Researcher: The target is UDP-2,3-diacylglucosamine diphosphatase from Paracoccaceae.

Target sequence: MDHGSSPTLAPTARMQATPPTAPRPGRTLFLSDLHLGMIGCKAGPLLEFLRQHEAATIYLVGDIIDTWRPLGNNWPASHHAVLRELTRQAQAGRQVIYVPGNHDGFFRHHCGTSLLGFQILPEATHLTADGRRLLVTHGDCCDIFSGRLAMLSRAGSLAETGIRRLGRGIDRLRHQLGHDGWDGLEATLARINRLIRSRDRFEARLSQMAAQRGFDGIVCGHFHKPALHCDHGPLYANCGDWVDHATALTEDHDGNLRLIRWNGAGQPTHRAQPAPGAAPGSATAPDLHVRPA

Starting minibinder: RRRRRRDDDDDDDDRFRDFDDDSPFDLGRGFGGLEPFARSLPNDKDRKTIRKLFKSLRKDAGSGVNPRRLRSLLRLLKILAKILREVA

In silico complex, binder last:
């Protein structure tokens, strides 16, 4: 399975008939893992993004305010401005839905209330304009459930099977390459394979949980790994974060989902939804480096 | 007990994290400081929500929650109330 390339990288998401005046607001915006209050939050670029990418509905998909570290006396003005801007948009009539994560879990005890004009929910159901039902959740509950013990029992079995099959191919190659050059390569390949499988397991588990609950997909955060694909069947979307990636998920009025990478006033990067019928594990050997960059 | 206490304000100074022990947020002063903020809010729903959050946090303080986390949450409630007042 290649995560890297979408040869359809043509940036046509921007309304081909570019409006000559102000663009209309999008349908939905999903943000997660802002970590306001934390050093390293890209609050300035986020504020610019929010002012340029208004939407009728905004989902805040957890870890919006970082309460795990002391806020102290030094709440940065730029972080304050982001929270104030979200509040202003909610009071101006945008629907803002706040799904708390593990770093702002204090608010999980206050679901069903309104704060800053935000509706606080433990999870949400989003209906796209084209009729898909998406589960909106931070994703940390599945991380806890897939904790080290559960992960070791299931992932260990799958990883061992994969390693044995890969090992048979590697053994033939090792026989051809000699022992010294092979030992370092084998260790590196095993580390890379373990990292890939760990990431794939979280996405697969979340996608399968959403499907079992009758959803067509899931929108989450928590892992700080922006993604938009159907490799496990259901739609999987991860909003990324505003610490390292500066990404957001958007929906236009036709229901098209796009993942936007924002770099201040730079050009956004989008990722088109996978074509319907694209099989998970397609053997196309695309560029592995484009995902999620 | 004679120690210098750092002023508890919500200025926008970017001197970031206060992990310094000589800058602790006074819990007694913090709880007393939140009620005037809640009272000053013009929206009754916002006042009730802020008071509910404050009550929830006082309950956590009585149950032995980490004092640094408690101070952080008290600061957060003050920030939330300030934003509500600013946009009112």
């Amino acid at each position: 399975m290649d995560h890297g390339s979408s040869p359809t990288l043509a940036p046509t998401a921007r309304m081909q008939a570019t409006p000559p005046t102000a663009p209309r607001p999008g349908r939905t915006l999903f943000l997660s893992d802002l970590h306001l209050g934390m050093i390293g939050c890209k609050a300035g670029p986020l504020l610019e993004f929010l002012r340029q990418h208004e939407a009728a509905t905004i989902y805040l998909v957890g870890d919006i305010i970082d309460t795990w570290r002391p806020l102290g006396n030094n709440w940065p003005a730029s972080h304050h401005a982001v929270l104030r801007e979200l509040t202003r948009q909610a009071q101006a009539g945008r629907q803002v839905i706040y799904v708390p994560g593990n770093h702002d879990g204090f608010f999980r005890h206050h679901c069903g209330t309104s704060l800053l004009g935000f509706q606080i929910l433990p999870e949400a159901t989003h209906l796209t304009a084209d009729g898909r039902r998406l589960l909106v959740t931070h994703g940390d509950c599945c991380d806890i459930f897939s904790g080290r013990l559960a992960m070791l029992s299931r992932a260990g079995s799958l990883a061992e099977t994969g390693i044995r099959r890969l090992g048979r191919g590697i053994d033939r190659l090792r026989h051809q390459l000699g022992h010294d050059g092979w030992d370092g390569l084998e260790a590196t390949l095993a580390r890379i394979n373990r990292l890939i499988r760990s990431r794939d397991r979280f996405e697969a588990r979340l996608s399968q949980m959403a499907a079992q609950r009758g959803f067509d997909g899931i929108v989450c955060g928590h892992f700080h790994k922006p993604a938009l694909h159907c490799d496990h069947g259901p739609l999987y979307a991860n909003c990324g974060d505003w610490v390292d990636h500066a990404t957001a998920l958007t929906e236009d009025h036709d229901g098209n989902l796009r993942l936007i990478r924002w770099n201040g006033a730079g050009q956004p990067t989008h990722r088109a939804q996978p074509a319907p019928g694209a099989a998970p594990g397609s053997a196309t050997a695309p560029d592995l480096h484009v995902r999620p960059a | 007990r004679r120690r210098r206490r750092r002023d508890d304000d919500d200025d926008d100074d970017d001197r970031f994290r206060d992990f310094d022990d000589d800058s602790p947020f006074d819990l007694g002063r913090g709880f007393g400081g939140l009620e005037p903020f809640a009272r000053s809010l013009p929206n009754d729903k916002d006042r009730k929500t802020i008071r509910k959050l404050f009550k929830s946090l006082r309950k956590d303080a009585g149950s032995g929650v980490n004092p640094r986390r408690l101070r952080s949450l008290l600061r957060l409630l003050k920030i939330l109330a300030k934003i509500l007042r600013e946009v009112a």

Modeller: All structures and binding effects here are computed predictions, not measurements.

Researcher: Does L53M/S72N/R75Y/I83V favour or disfavour binding? Binder Leu53 rests on target Phe106, Phe107, His110 and Leu115. Binder Ser72 and Arg75 hydrogen-bond to a target loop, and Ile83 lies against the target helix around Arg84.

Modeller: It is predicted to do neither, so the starting design remains our template. Met53 keeps the same partners, and Asn72 adds a bond to target Thr67's backbone. However, Tyr75 loses its hydrogen bond and Val83 loses target His80 and Arg84. Gains and losses may cancel.

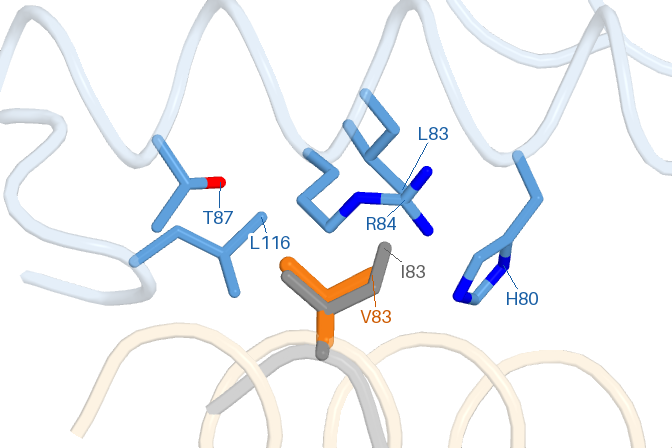
I83V, with the old side chain gray, the new one orange, and target His80, Leu83, Arg84, Thr87 and Leu116 blue. Only one of the repeated predictions is pictured each time, with dashes for its possible hydrogen bonds; a bond that most other predictions lack is treated as absent in the text.

Researcher: Would you keep D11E/R15K/R69T/L73F? Binder Arg69 leans on target Trp68 and Leu73 on target Thr67 and Phe106; the others make little or no contact.

Modeller: Drop it; predicted binding suffers greatly. Thr69 loses Trp68, while Phe73 keeps its partners in a shifted pose. The bulkier ring may fit poorly, though its effect isn't isolated.

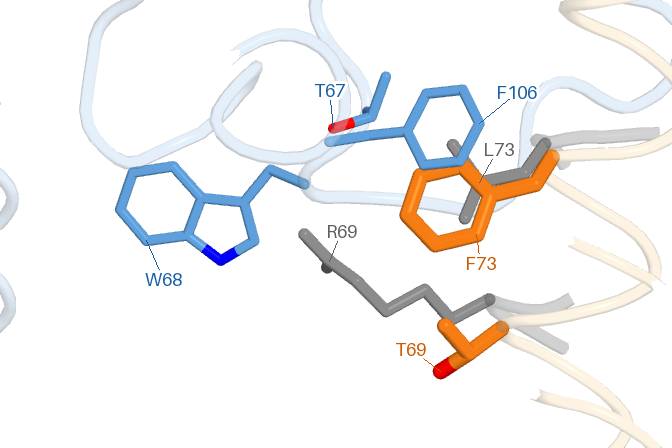
L73F and R69T beside target Thr67, Trp68 and Phe106.

Researcher: Sum up D13H/S56I/I79S/V87N. Binder Ser56 hydrogen-bonds to target His110, Ile79 meets target Trp75, which Asp13 grazes, and Val87 touches target Arg84, Thr87 and Gln91.

Modeller: A steep predicted decline. No reliable complex emerges, so the new contacts are unknown. Making two hydrophobic contact residues polar plausibly contributes.

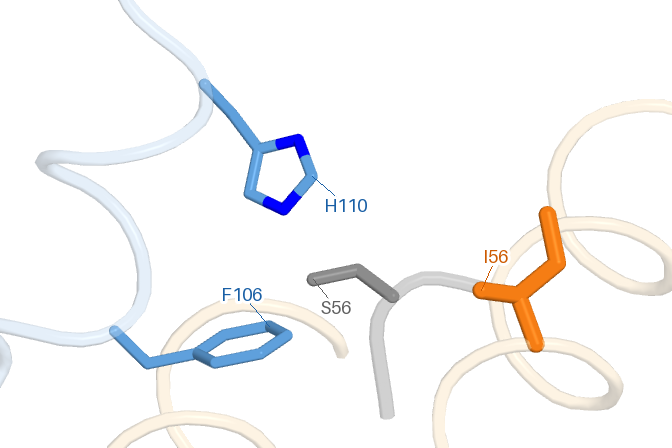
S56I laid onto the template's pose, with target Phe106 and His110.

Researcher: Does F19W/T49S/R68V/R69G help or hinder? Binder Thr49 bonds to target Ser114's backbone and touches target Leu115. Arg68 grazes target Pro70, Arg69 meets target Trp68, and Phe19 has no steady partner.

Modeller: It strongly hinders modelled binding. Ser49 keeps the hydrogen bond but, lacking threonine's methyl, loses Leu115. Gly69 loses Trp68 and might also loosen its own helix.

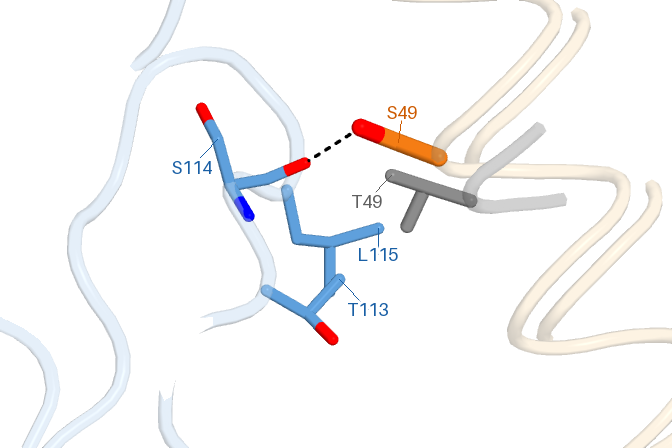
T49S beside target Thr113, Ser114 and Leu115.

Researcher: Keep or drop R15S/R17I/L53V/I79N? Of these binder residues, only Leu53, on the target's Phe106/Phe107 patch, and Ile79, on its Trp75, make lasting contact.

Modeller: Drop it; expected binding is far worse, with no dependable pose. Valine may be too short for the aromatic patch, and asparagine too polar to cover tryptophan.

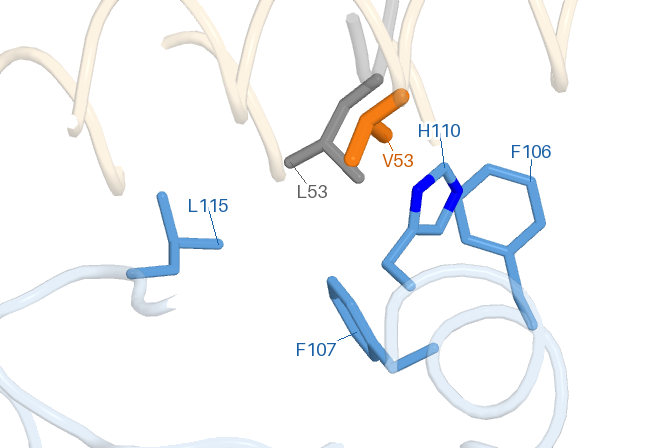
L53V with target Phe106, Phe107, His110 and Leu115.

Researcher: What is the effect of D11A/F16H/R69T/V87F? The main contacts involved are binder Arg69 with target Trp68, and Val87 with target Arg84, Thr87 and Gln91.

Modeller: None, as predicted, so the template stays. Phe87 additionally reaches target Arg88, while Thr69 only brushes target Thr67. The Trp68 contact therefore looks dispensable, which casts more suspicion on L73F earlier.

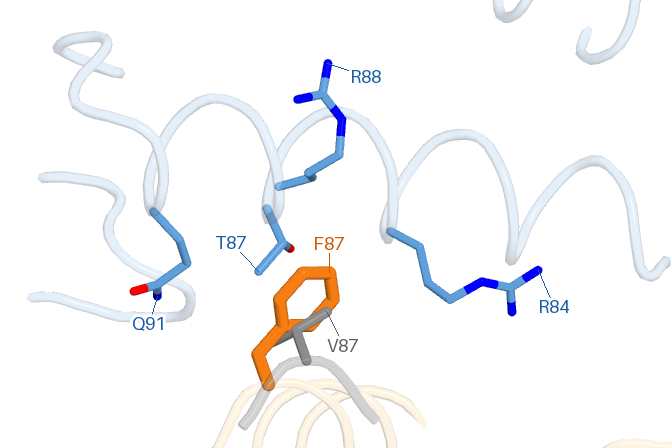
V87F with target Arg84, Thr87, Arg88 and Gln91.

Researcher: Is R6K/D60Y/L76K/I79Y favourable or unfavourable? Binder Leu76 nestles among target Ile65, Leu71 and Phe107, and Ile79 meets target Trp75. Asp60 grazes target Phe106; Arg6 has no steady partner.

Modeller: Strongly unfavourable in the prediction, which finds no trustworthy pose. Burying Lys76's charge among hydrophobic side chains is a likely cost, although Tyr79's bulk could also matter.

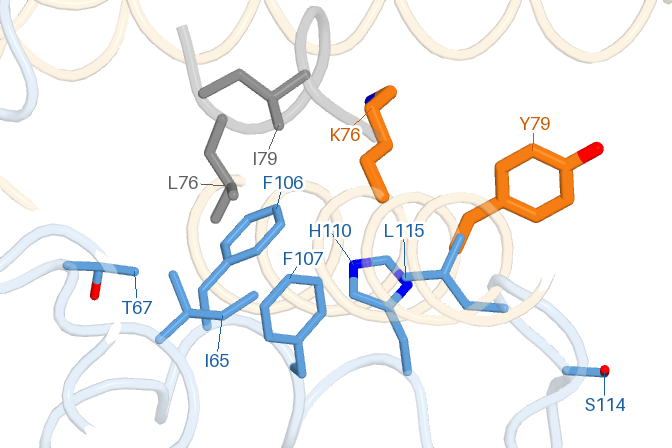
L76K and I79Y laid onto the template's pose, with target residues including Ile65, Phe106 and Phe107.

Researcher: Would you keep D11F/D14L/I79N/V87N? Both binder aspartates are peripheral, while Ile79 covers target Trp75 and Val87 sits on the target helix.

Modeller: No; computed binding falls sharply. Asn79 trades Trp75 for a hydrogen bond to target His80, and Asn87 retains only target Thr87. The polar bond apparently cannot repay the lost hydrophobic packing.

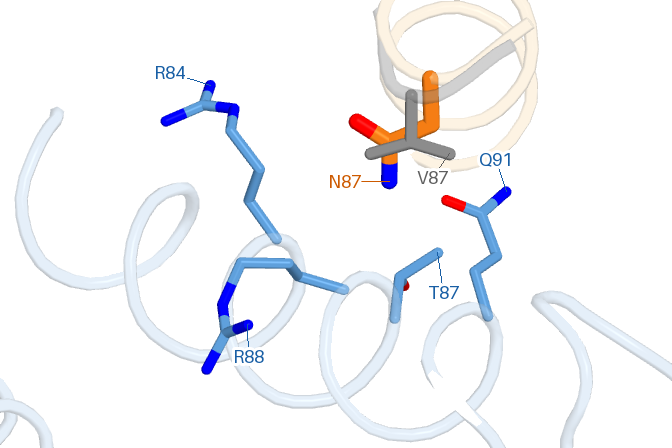
V87N with target Arg84, Thr87, Arg88 and Gln91.

Researcher: Give a brief verdict on L53M/S56I/R69H/E86W. Binder Leu53 and Ser56 touch target Phe106 and His110, and Arg69 meets target Trp68. Glu86 hydrogen-bonds to target His80 and forms a salt bridge with target Arg84.

Modeller: A large predicted decline, without a credible pose to inspect. Tryptophan cannot form that salt bridge, and Ile56 may crowd the aromatic patch. L53M, tolerated earlier, is less suspect.

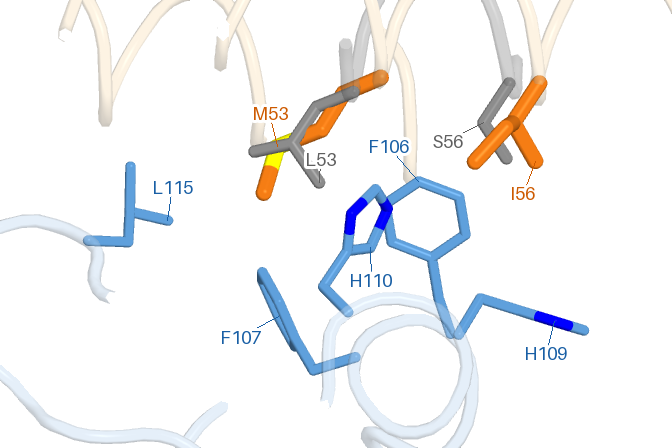
L53M and S56I with target Phe106, Phe107, His109, His110 and Leu115.

Researcher: Does D11F/F16M/I50L/L76A favour or disfavour binding? Binder Leu76 is the main contact, against target Ile65, Leu71 and Phe107; Ile50 just brushes target Leu115.

Modeller: It disfavours predicted binding. Leu50 remains marginal, while Ala76 loses leucine's partners and merely grazes target Thr67. That probably leaves a hydrophobic hollow unfilled.

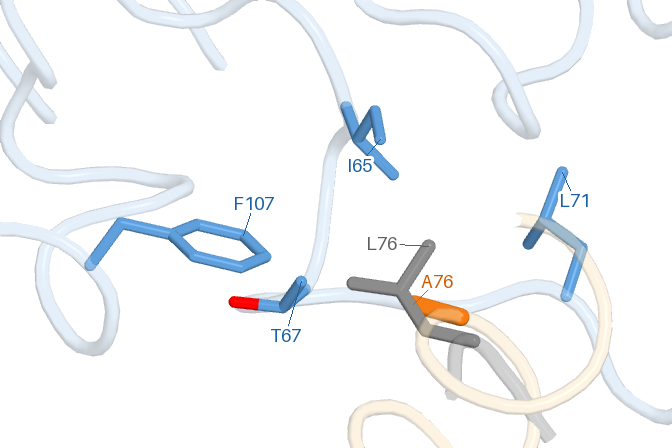
L76A with target Ile65, Thr67, Leu71 and Phe107.

Researcher: Keep or drop D46N/L53M/S72N/L84A? Binder Asp46 has no steady partner, Leu53 covers the aromatic patch, Ser72 bonds to the backbone of target Arg69 and Leu71, and Leu84 touches target Leu116.

Modeller: Keep it; predicted binding improves, and this becomes the template. Asn46 lies against target Leu115 and Leu116 and bonds to the latter's backbone. Met53 holds the patch, while Asn72 and Ala84 make only glancing contact. A neutral amide may suit those leucines better than a charge, and it can donate a hydrogen bond, but no mutation earns the credit alone.

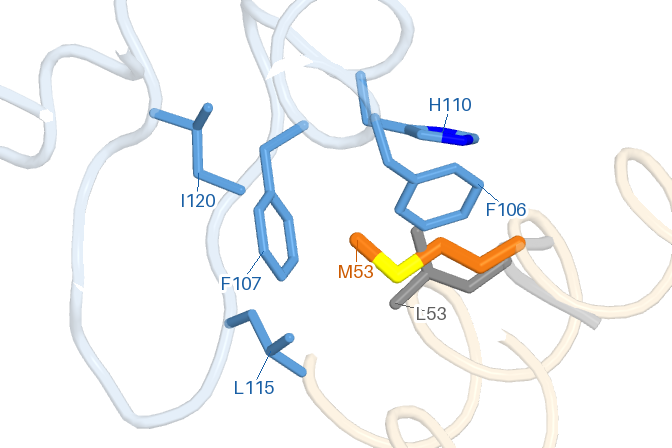
L53M with target Phe106, Phe107, His110, Leu115 and Ile120.

Researcher: Sum up D20N/K52P/L73S/L77Q on this template. Binder Leu73 rests on target Phe106, which Leu77 grazes. Lys52 brushes target His110 and Thr113, and Asp20 has no stable contact.

Modeller: A severe decline in modelled binding. Ser73 and Gln77 scarcely reach Phe106, and binder Leu57 loses it too. Polar side chains probably cover that ring poorly, and Pro52 may distort its helix.

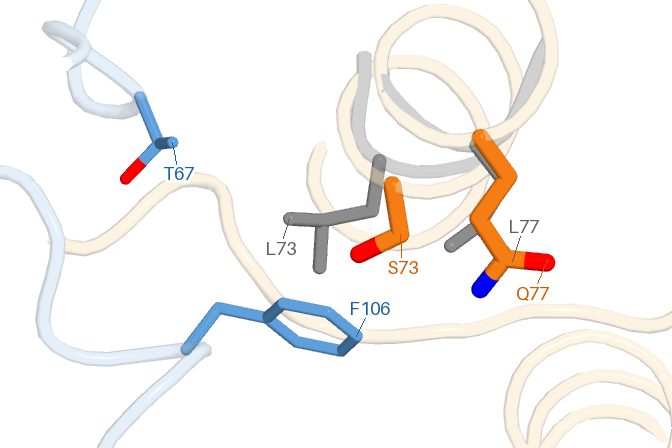
L73S and L77Q with target Thr67 and Phe106.

Researcher: Does K45D/R75F/K82R/I83V help or hinder? Binder Lys45 grazes target Ser114, Arg75 touches target Leu71, and Lys82 has no steady partner. Ile83 meets target His80, Leu83, Thr87 and Leu116.

Modeller: It helps predicted binding and becomes the template. Asp45 settles on target Ser114, Phe75 on target Gly72 and Arg82 on target His80, while Val83 adds target Arg84. Binder Asn72 also gains a bond to target Thr67's backbone, and Leu76 reaches target Phe106. The benefit may come from a closer fit across several sites.

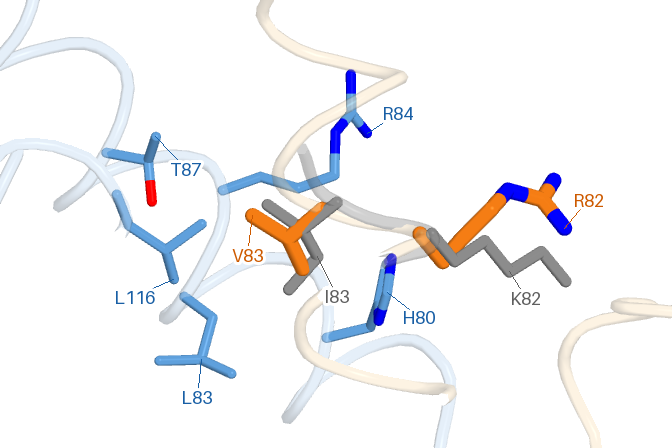
I83V and K82R with target His80, Leu83, Arg84, Thr87 and Leu116.

Researcher: Would you keep F25E/R82G/E86R/A88I? Binder Phe25 touches target Trp75, Arg82 meets target His80, Glu86 pairs with target Arg84, and Ala88 grazes target Gln91.

Modeller: Either way; expected binding hardly shifts, so the template stays. Glu25 and Gly82 lose their contacts, and Arg86 puts a like charge near Arg84. The contacts don't explain this tolerance, but the salt bridge appears inessential.

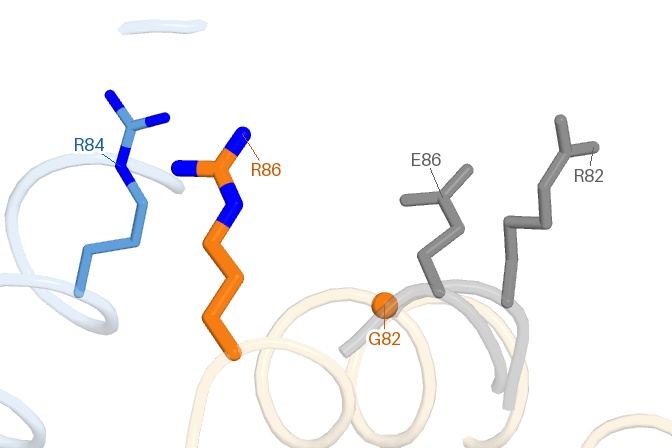
E86R and R82G near target Arg84, with the old binder laid onto the new pose.

Researcher: Briefly, what follows from I50N/L73M/I79V/V87F? Binder Ile50 now touches target Leu115, Leu73 target Phe106, and Ile79 target Leu71 and Trp75. Val87 meets target Arg84, Thr87, Arg88 and Gln91.

Modeller: A large predicted decline. Asn50 nearly lets go of Leu115, Val79 loses Leu71 and Phe87 loses Arg84, although Met73 adds target Thr67. Since V87F is tolerated in an earlier design, thinner packing at binder positions 50 and 79 seems the likelier cause.

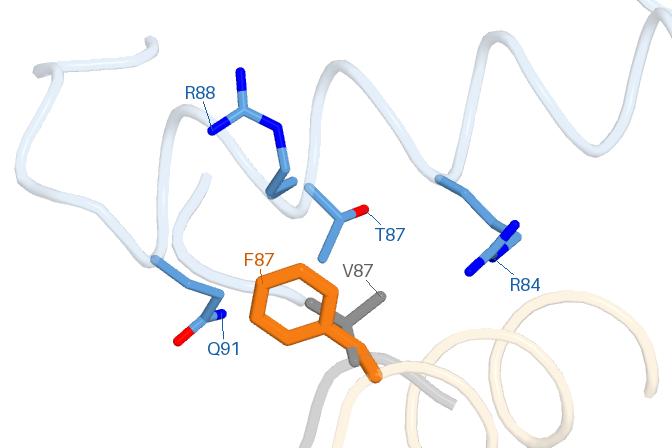
V87F beside target Arg84, Thr87, Arg88 and Gln91.

Researcher: Which design is best overall?

Modeller: The template carrying K45D/D46N/L53M/S72N/R75F/K82R/I83V/L84A. It has a confidently modelled interface and is predicted to bind better than the start.

Final sequence: RRRRRRDDDDDDDDRFRDFDDDSPFDLGRGFGGLEPFARSLPNDDNRKTIRKMFKSLRKDAGSGVNPRRLRNLLFLLKILARVAREVA

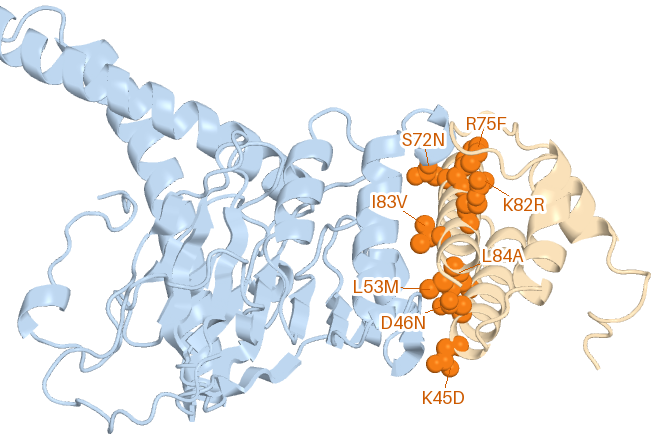
The final complex, with the target pale blue, the binder pale orange and side chains that differ from the start as orange spheres.

Researcher: What does this target want from a binder?

Modeller: The predictions favour a hydrophobic core. That means leucine at binder positions 73 and 76 and leucine or methionine at 53, covering the target's Phe106/Phe107 patch. Binder Ile50 covers target Leu115, Ile79 covers target Leu71 and Trp75, and nonpolar residues at 83 and 87 meet the target helix.

Around that core, they favour neutral hydrogen bonds to the target's loop backbones: binder Asn46 to Leu116, Thr49 to Ser114, and Asn72 to Thr67, Arg69 and Leu71. Binder positions 69, 82 and 86 appear more negotiable.

Because mutations come in groups, each preference is an inference. Still, the predictions argue against polar residues at binder positions 50, 73, 79 and 87, a charged or tiny side chain at 76, added bulk at 56 or 73, and proline within a contacting helix.